The target is a Fusobacterium antitoxin of the YwqK toxin-antitoxin family.

Target sequence: MKKILCFFSLIFSFSFSQNIKLEESNGILLNKENKKPFTGTLKDGKDRQYFHKGRADGKWLSFYSNGKLKTIENWKDGKLDGKYIVYTEEGKKYMEIFYDKGIEDGHYKLFNLDGSPRIVGRFKNGKATGKWKRYN

Starting nanobody (VHH) sequence: EVQLQESGGGLVQAGGSLRLSCAASGRDINLLIMGWFRQAPGKEREFVAEILWSVGIPYYADSVKGRFTISRDNAKNTVYLQMNSLKPEDTAVYYCAAETRGQPYYSYWGQGTQVTVSS

Backbone model:
């Protein structure tokens, strides 16, 4: 409940910047005027959040104030699905995680500034599996 | 923004034990890693232990393996360092440090807490 509220607090901020009136109902983002599930892209500066029938969908992008890419999230039917990537303000890859239907599944990588591995492990169905190695 | 506050330092005899705590506070705390570093007089700061916040997987410097245990309490945003079988060479200022997805590479540091191990 609290996680969902924090998530939609950001969505409300985006909707105000675009003069779009949105509301959340049972995990679905609705157009407040016609009560239909929202399909479209919320934009704040360079940030982009796509929704399909009221659910997070497609590739979501966020950016630092310096204009560089901060995150890439892949969404399907309201759940993280595929790669989740975080970059530093200097444009270097910092973190890469894989999700399957909202649950960590696949490799987990943290990178040093020089691009070398820092921590490498794996998830299966949201649980850490196998060897988790810290380099250096 | 994250603020870190260490506690639990003090004077202890060799062979004794201490438990350090470090509480994280602030807005939008999305901890990724918390850890402990230490610095003895005239020496460079060195890594002691760290814990991956979401999964609880710990890592230790070779010098403390088997004697120190790092743990966390997610609800309190607090990391602990249980230090057993303390030696005079463990004497140092111990620093808590943290990183988040948005502020990587141990961008947050506490003020430090003194640990002194007498023979």
């Amino acid at each position: 409940m609290k996680k969902i509220l924090c998530f939609f607090s950001l969505i409300f901020s985006f909707s105000f910047s675009q003069n779009i009136k949105l509301e959340e109902s049972n995990g679905i983002l609705l157009n407040k005027e016609n009560k239909k599930p929202f399909t479209g892209t919320l934009k704040d500066g360079k940030d982009r959040q796509y929704f399909h029938k009221g659910r997070a969908d497609g590739k979501w992008l966020s950016f630092y104030s310096n204009g560089k890419l901060k995150t890439i999230e892949n969404w399907k039917d309201g759940k993280l699905d595929g790669k989740y990537i975080v970059y530093t303000e200097e444009g270097k890859k910092y973190m890469e995680i894989f999700y399957d239907k909202g649950i960590e599944d696949g490799h987990y990588k943290l990178f040093n500034l020089d691009g070398s591995p820092r921590i490498v492990g794996r998830f299966k169905n949201g649980k850490a599996t196998g060897k988790w190695k810290r380099y250096n | 923004e994250v603020q870190l506050q260490e506690s639990g330092g003090g004077l202890v005899q060799a062979g004794g034990s201490l438990r350090l705590s470090c509480a994280a506070s602030g807005r939008d705390i999305n901890l990724l890693i918390m850890g402990w570093f230490r610095q003895a007089p005239g020496k460079e700061r060195e890594f002691v232990a760290e814990i991956l916040w979401s999964v609880g997987i710990p890592y230790y410097a070779d010098s403390v393996k088997g004697r120190f245990t790092i743990s966390r309490d997610n609800a309190k945003n607090t990391v602990y360092l249980q230090m057993n079988s303390l030696k005079p060479e463990d004497t140092a200022v111990y620093y808590c440090a943290a990183e988040t997805r948005g502020q990587p590479y141990y961008s947050y540091w506490g003020q430090g807490t003194q640990v002194t191990v007498s023979s």

All structures and binding outcomes here are predictions, with no experimental measurements behind them.

The first variant is L32Q/P104L/Y106F. In the starting binder, L32 in CDR1 rests on the target's Y94, M95 and L110, while in CDR3, P104 lies against target Y94 and Y106 grazes target R118. The combination is a predicted loss for binding, so the starting design remains the parent sequence. Although L104 adds contact with target T88 and F106 changes little, Q32 only skims the surface. A polar amide may suit this hydrophobic patch poorly, but its effect is not isolated.

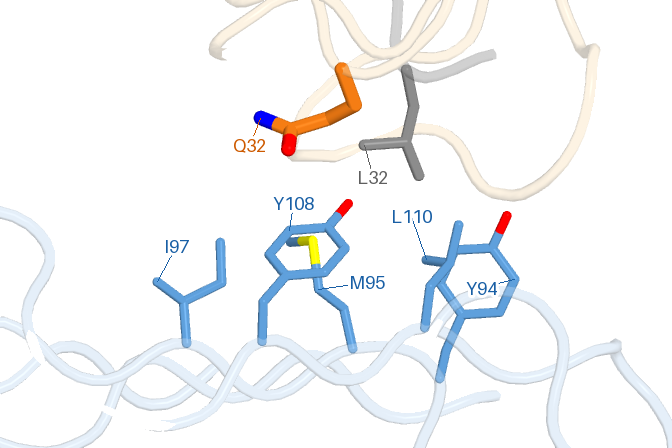
L32Q beside target Y94, M95, I97, Y108 and L110, with the old side chain gray, the new one orange and target residues blue. Here and below, any dashes link polar atoms that lie close in one sampled model; only those that persist from model to model count as bonds in the text.

Next comes Y105G/S107A in CDR3. Binder Y105 sits against the target's Y94, N112 and L113 and hydrogen-bonds to its F111 backbone, while S107 has no lasting contact. The change is predicted to be roughly neutral for binding and is not kept. The binder shifts, and its G105 backbone hydrogen-bonds to target Y94. New contacts, including a salt bridge from binder E50 to target R118, may offset those lost.

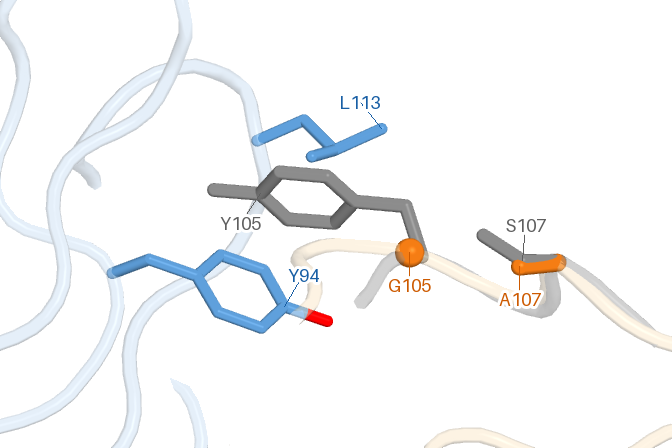
Y105G/S107A near target Y94 and L113, with the old binder overlaid on the new pose.

I29F/S54R alters a CDR1 and a CDR2 residue, neither in steady contact with the target. The change increases the binder's predicted affinity, and this variant becomes the parent sequence. F29 still has no steady partner, but R54 forms a salt bridge with the target's E104, lies against its F123 and hydrogen-bonds to its G126 backbone. Arginine's reach and charge offer a plausible explanation, though this variant alone cannot separate the swaps.

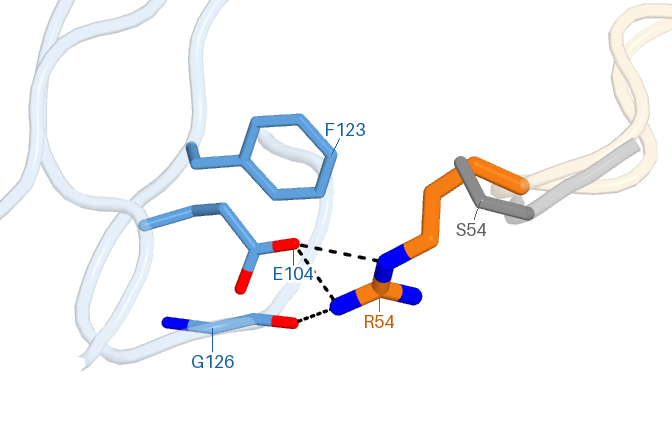
S54R with target E104, F123 and G126.

E99F replaces a CDR3 glutamate that hydrogen-bonds to target Y94 and forms a salt bridge with target R118. For binding, the swap is predicted to be very harmful, and it is discarded. No reliable bound arrangement emerges. A phenyl ring can supply neither polar interaction, which probably contributes.

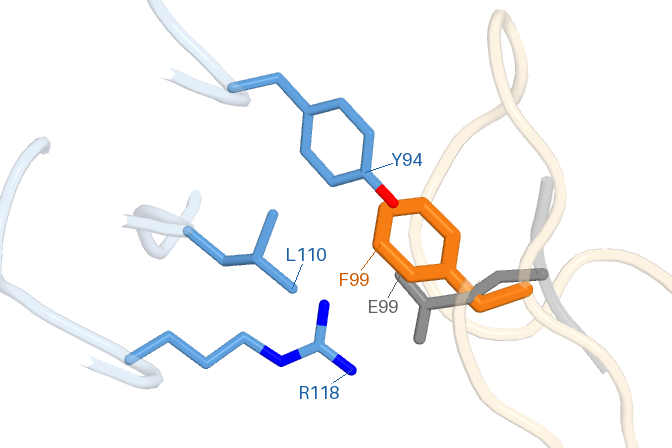
E99F overlaid on the parent's pose, near target Y94, L110 and R118.

R54A trims the arginine that reaches the target's E104, F123 and G126. With this swap, the complex is expected to form less readily, so R54 stays. Alanine makes no lasting contact, and binder Y59 loses its hydrogen bond to the target's W132 backbone. This single swap supports the idea that the arginine itself contributes.

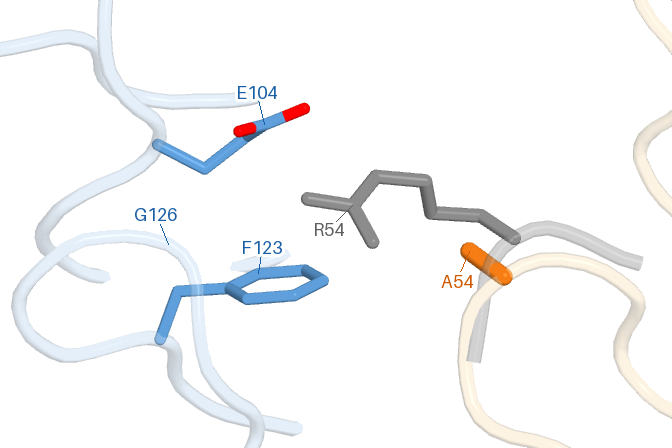
R54A with target E104, F123 and G126.

L32F/E50Q/Y105A touches every CDR. In the parent sequence, L32 meets target Y94 and M95, E50 pairs with target R134, and Y105 lies by target Y94 and L113. The computed outcome is a strongly destabilized complex, and the variant is dropped. The binder cannot be placed with confidence. Neutralizing E50 would remove a salt bridge, but any of the swaps could be responsible.

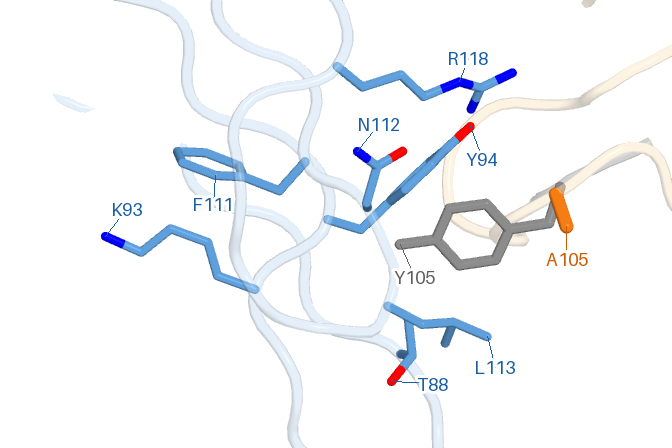
Y105A overlaid on the parent's pose, with target residues including Y94, F111, N112 and L113.

P104F/Y105V changes CDR3 neighbors that both lean on target Y94, with Y105 also bonding to the target's F111 backbone. The pair is a large predicted loss for binding and is not kept. F104 spreads over the target's T88, Y94 and L113, while V105 retains only target L113. Binder V55 and Y59 also lose interactions with target W132, suggesting that reshaping this loop disturbs CDR2.

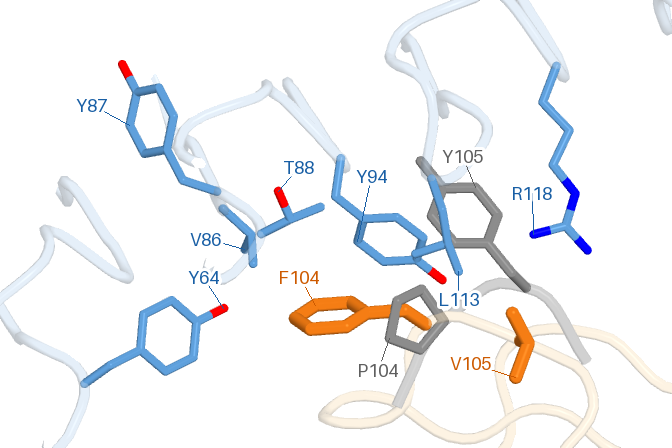
P104F/Y105V with target residues including V86, T88, Y94 and L113.

E50G/Y106H replaces the CDR2 glutamate paired with target R134 and the tyrosine that brushes target R118. The change is predicted to hurt binding severely, so the parent sequence stands. Neither new residue holds a contact, and framework F47 in the binder loses touch with target R134. The missing salt bridge is the likelier cause, since Y106 had little contact to lose.

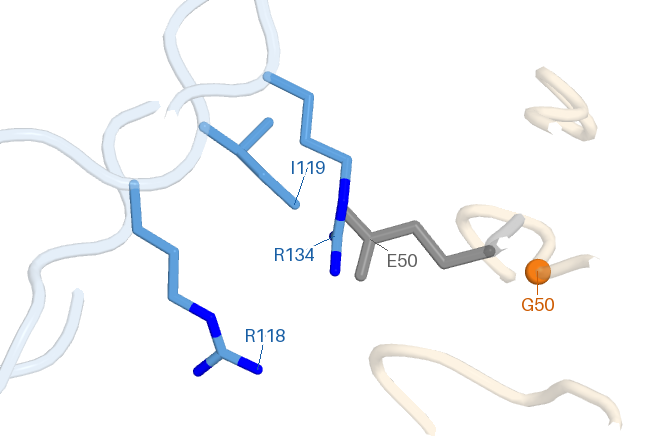
E50G with target R118, I119 and R134.

Y59I swaps a CDR2 tyrosine that lies along the target's W132, K133 and R134 and hydrogen-bonds to the W132 backbone. The change sharply decreases the binder's modelled affinity and is rejected. I59 touches target I119 and R134 but has no hydroxyl to offer, and binder R54 loses its hold on target F123 and G126. The tyrosine may help seat the whole loop.

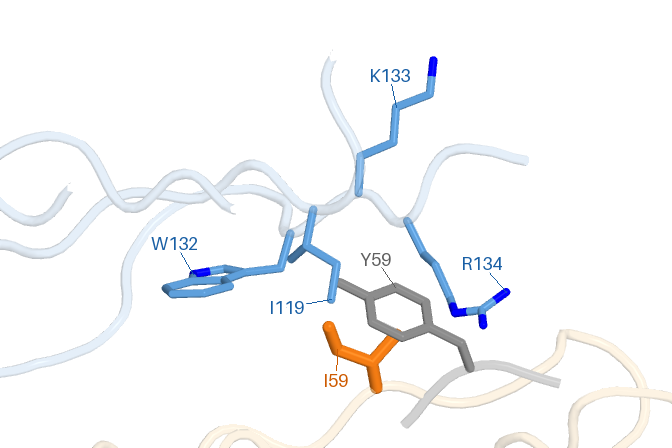
Y59I with target I119, W132, K133 and R134.

R54L/E99L puts leucine in place of the residues that form salt bridges with target E104 and R118, respectively. For binding, this is predicted to be highly harmful, and both charged residues stay. In a shifted pose, L54 touches target F123 and L99 touches target Y94, but their polar bonds are gone. Hydrophobic contact appears to be a poor substitute for charge pairing here.

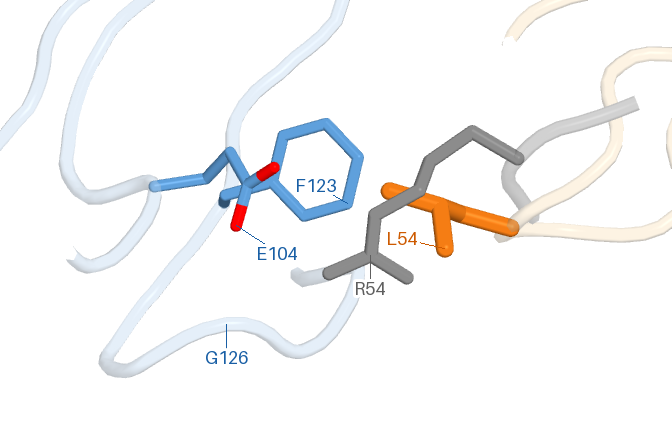
R54L with target E104, F123 and G126.

I33T/R54G/Y105L alters I33 in CDR1, which lightly touches the target's L110, R118 and I119, along with the arginine paired with target E104 and the tyrosine beside target L113. With these swaps, the complex is expected to form far less readily, and none is kept. There is no dependable pose to inspect. Losing R54 probably contributes, given the result for R54A.

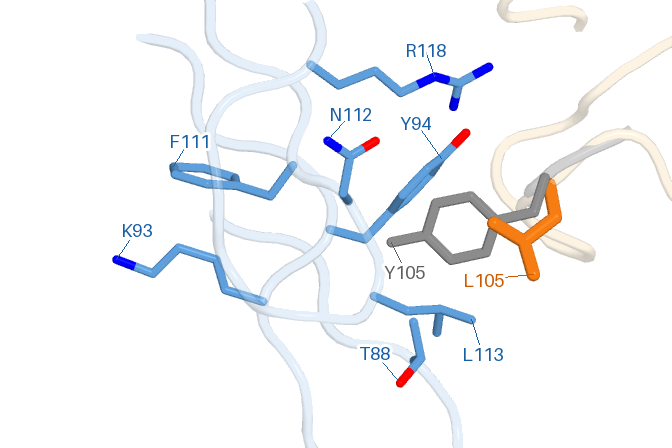
Y105L overlaid on the parent's pose, with target residues including Y94, F111, N112 and L113.

E50F/L52Q/Y105H replaces the partner of target R134, a CDR2 leucine resting on target I119 and W132, and the tyrosine bonded to the target's F111 backbone. The predicted outcome is a much less stable complex, so the parent sequence is retained. The binder's placement is uncertain. As with E50Q and E50G, a large loss accompanies removal of the acid, though always alongside other swaps.

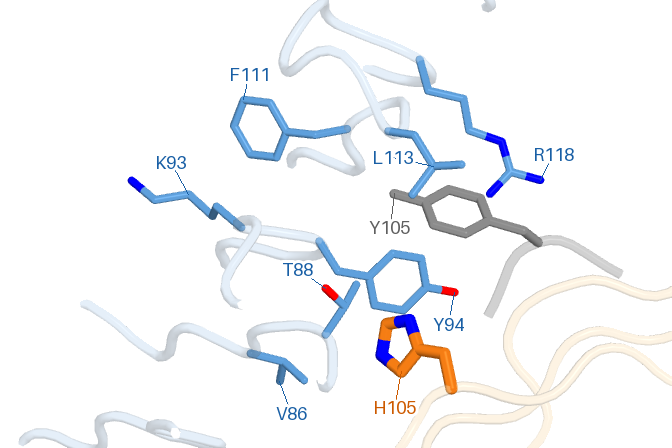
Y105H overlaid on the parent's pose, with target residues including Y94, F111 and L113.

L52F enlarges the leucine that meets target I119 and W132. It is a predicted loss for binding and is set aside. The ring keeps target W132 but trades target I119 for Y108, and binder Y59 loses its hydrogen bond to the target backbone. The extra bulk may fit this spot awkwardly.

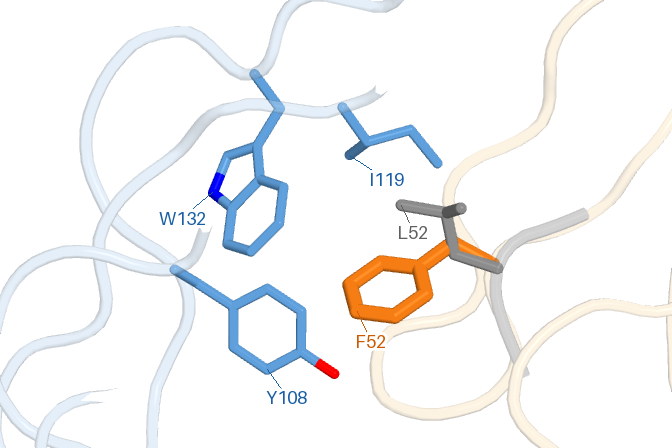
L52F with target Y108, I119 and W132.

N30Q lengthens a CDR1 side chain that has no persistent target contact. The change is computed to be about neutral for binding and is not carried forward. Q30 finds no steady partner either, which is probably why so little changes.

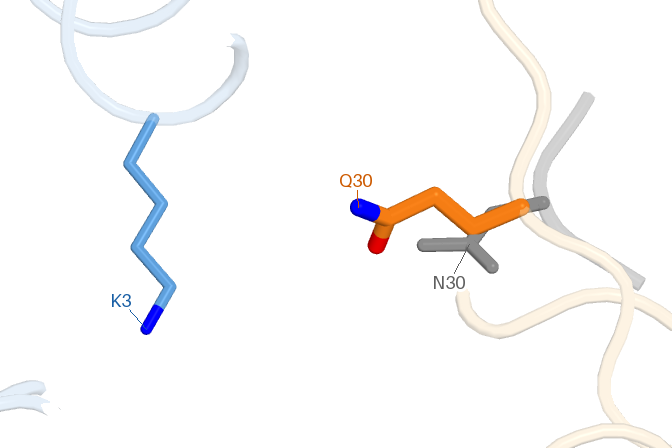
N30Q with target K3.

Y105G, now on its own, removes the side chain that contacts the target's Y94, F111, N112 and L113. The change increases the binder's predicted affinity and joins the parent sequence. The pose shifts, and the G105 backbone hydrogen-bonds to target Y94. Binder E50 gains a salt bridge with target R118, L52 reaches target Y108, and Q103 bonds to target K70, while some contacts disappear, including the hydrogen bond from binder Y59 to target W132. Glycine may let the binder settle differently. Why the earlier Y105G/S107A was neutral is unclear; it had an extra swap and lacked I29F/S54R.

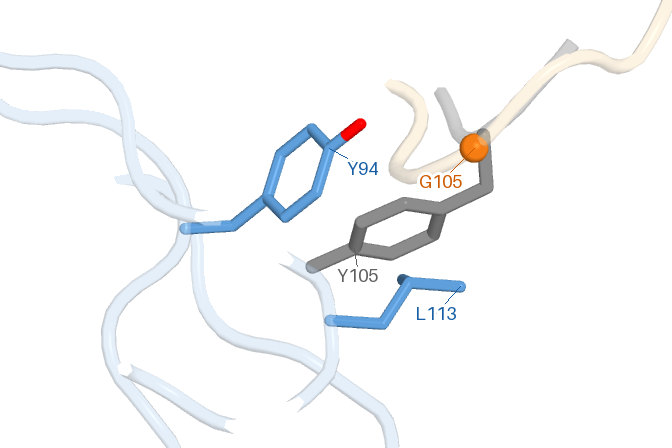
Y105G near target Y94 and L113, with the old binder overlaid on the new pose.

E50D/Q103N shortens the glutamate bridging target R118 and R134 and the CDR3 glutamine bonded to target K70. For binding, the pair is predicted to be harmful, and it is dropped. D50 keeps both salt bridges but lies less snugly against target R134, and N103 loses the hydrogen bond. With the functional groups unchanged, reduced reach at either position is the likely cause.

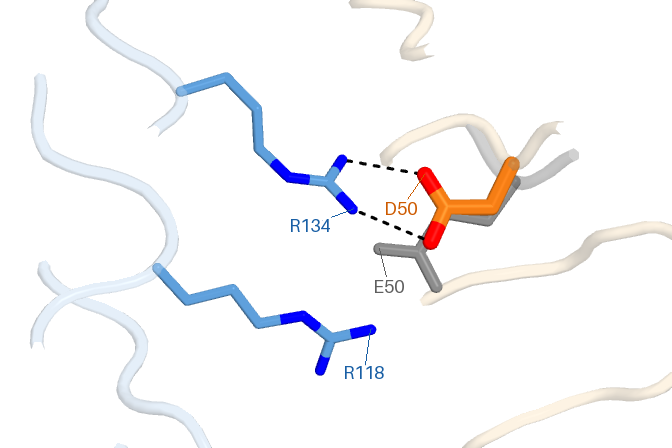
E50D with target R118 and R134.

L52S/P104A/Y106W changes the leucine on the target's Y108, I119 and W132, the proline on its V86, T88 and Y94, and the tyrosine skimming its R118. With these swaps, the complex is expected to form more readily, and all are kept. S52 only grazes target I119, A104 retains target T88 and Y94, and W106 remains peripheral. Elsewhere, binder I33, I57 and E99 settle against target L110, R134 and Y94, respectively, while the bond from binder Q103 to target K70 is among the losses. Smaller side chains may let neighbors move closer, but the contacts do not clearly explain the gain.

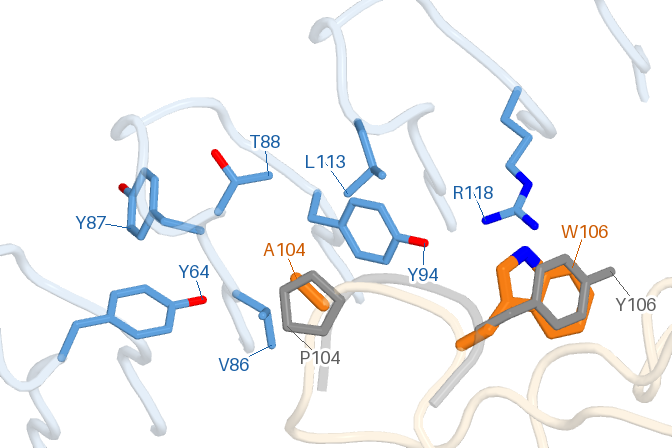
P104A and Y106W with target residues including V86, T88, Y94 and R118.

The best design overall carries I29F/L52S/S54R/P104A/Y105G/Y106W and is predicted to bind far better than the start, with a confidently modelled interface.

Final sequence: EVQLQESGGGLVQAGGSLRLSCAASGRDFNLLIMGWFRQAPGKEREFVAEISWRVGIPYYADSVKGRFTISRDNAKNTVYLQMNSLKPEDTAVYYCAAETRGQAGWSYWGQGTQVTVSS

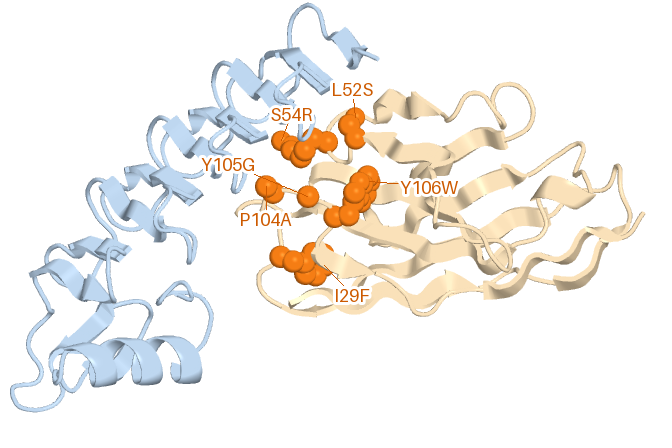
The final complex, with the target pale blue, the binder pale orange and side chains that differ from the start as orange spheres.

Against this target, the predictions favor a binder with complementary charges: arginine at 54 for the target's E104, glutamate at 99 for its R118 and Y94, and glutamate at 50 for its R118 and R134. Single swaps support R54 and E99, whereas the case for E50 rests on combined changes. Around these charges, they favor tyrosine at binder position 59, against target R134. The best design also keeps hydrophobic contacts from binder L32 and I33 to target M95 and L110, and from binder V55 and I57 to target W132.

Small residues are favored in places. Glycine at binder position 105 offers its backbone to target Y94, while alanine at 104 and serine at 52 are supported only together with W106. The predictions argue against removing the paired charges, replacing binder Y59 with isoleucine or putting phenylalanine at 52. Less certainly, they also disfavor bulky residues at binder position 104 and a polar one at 32.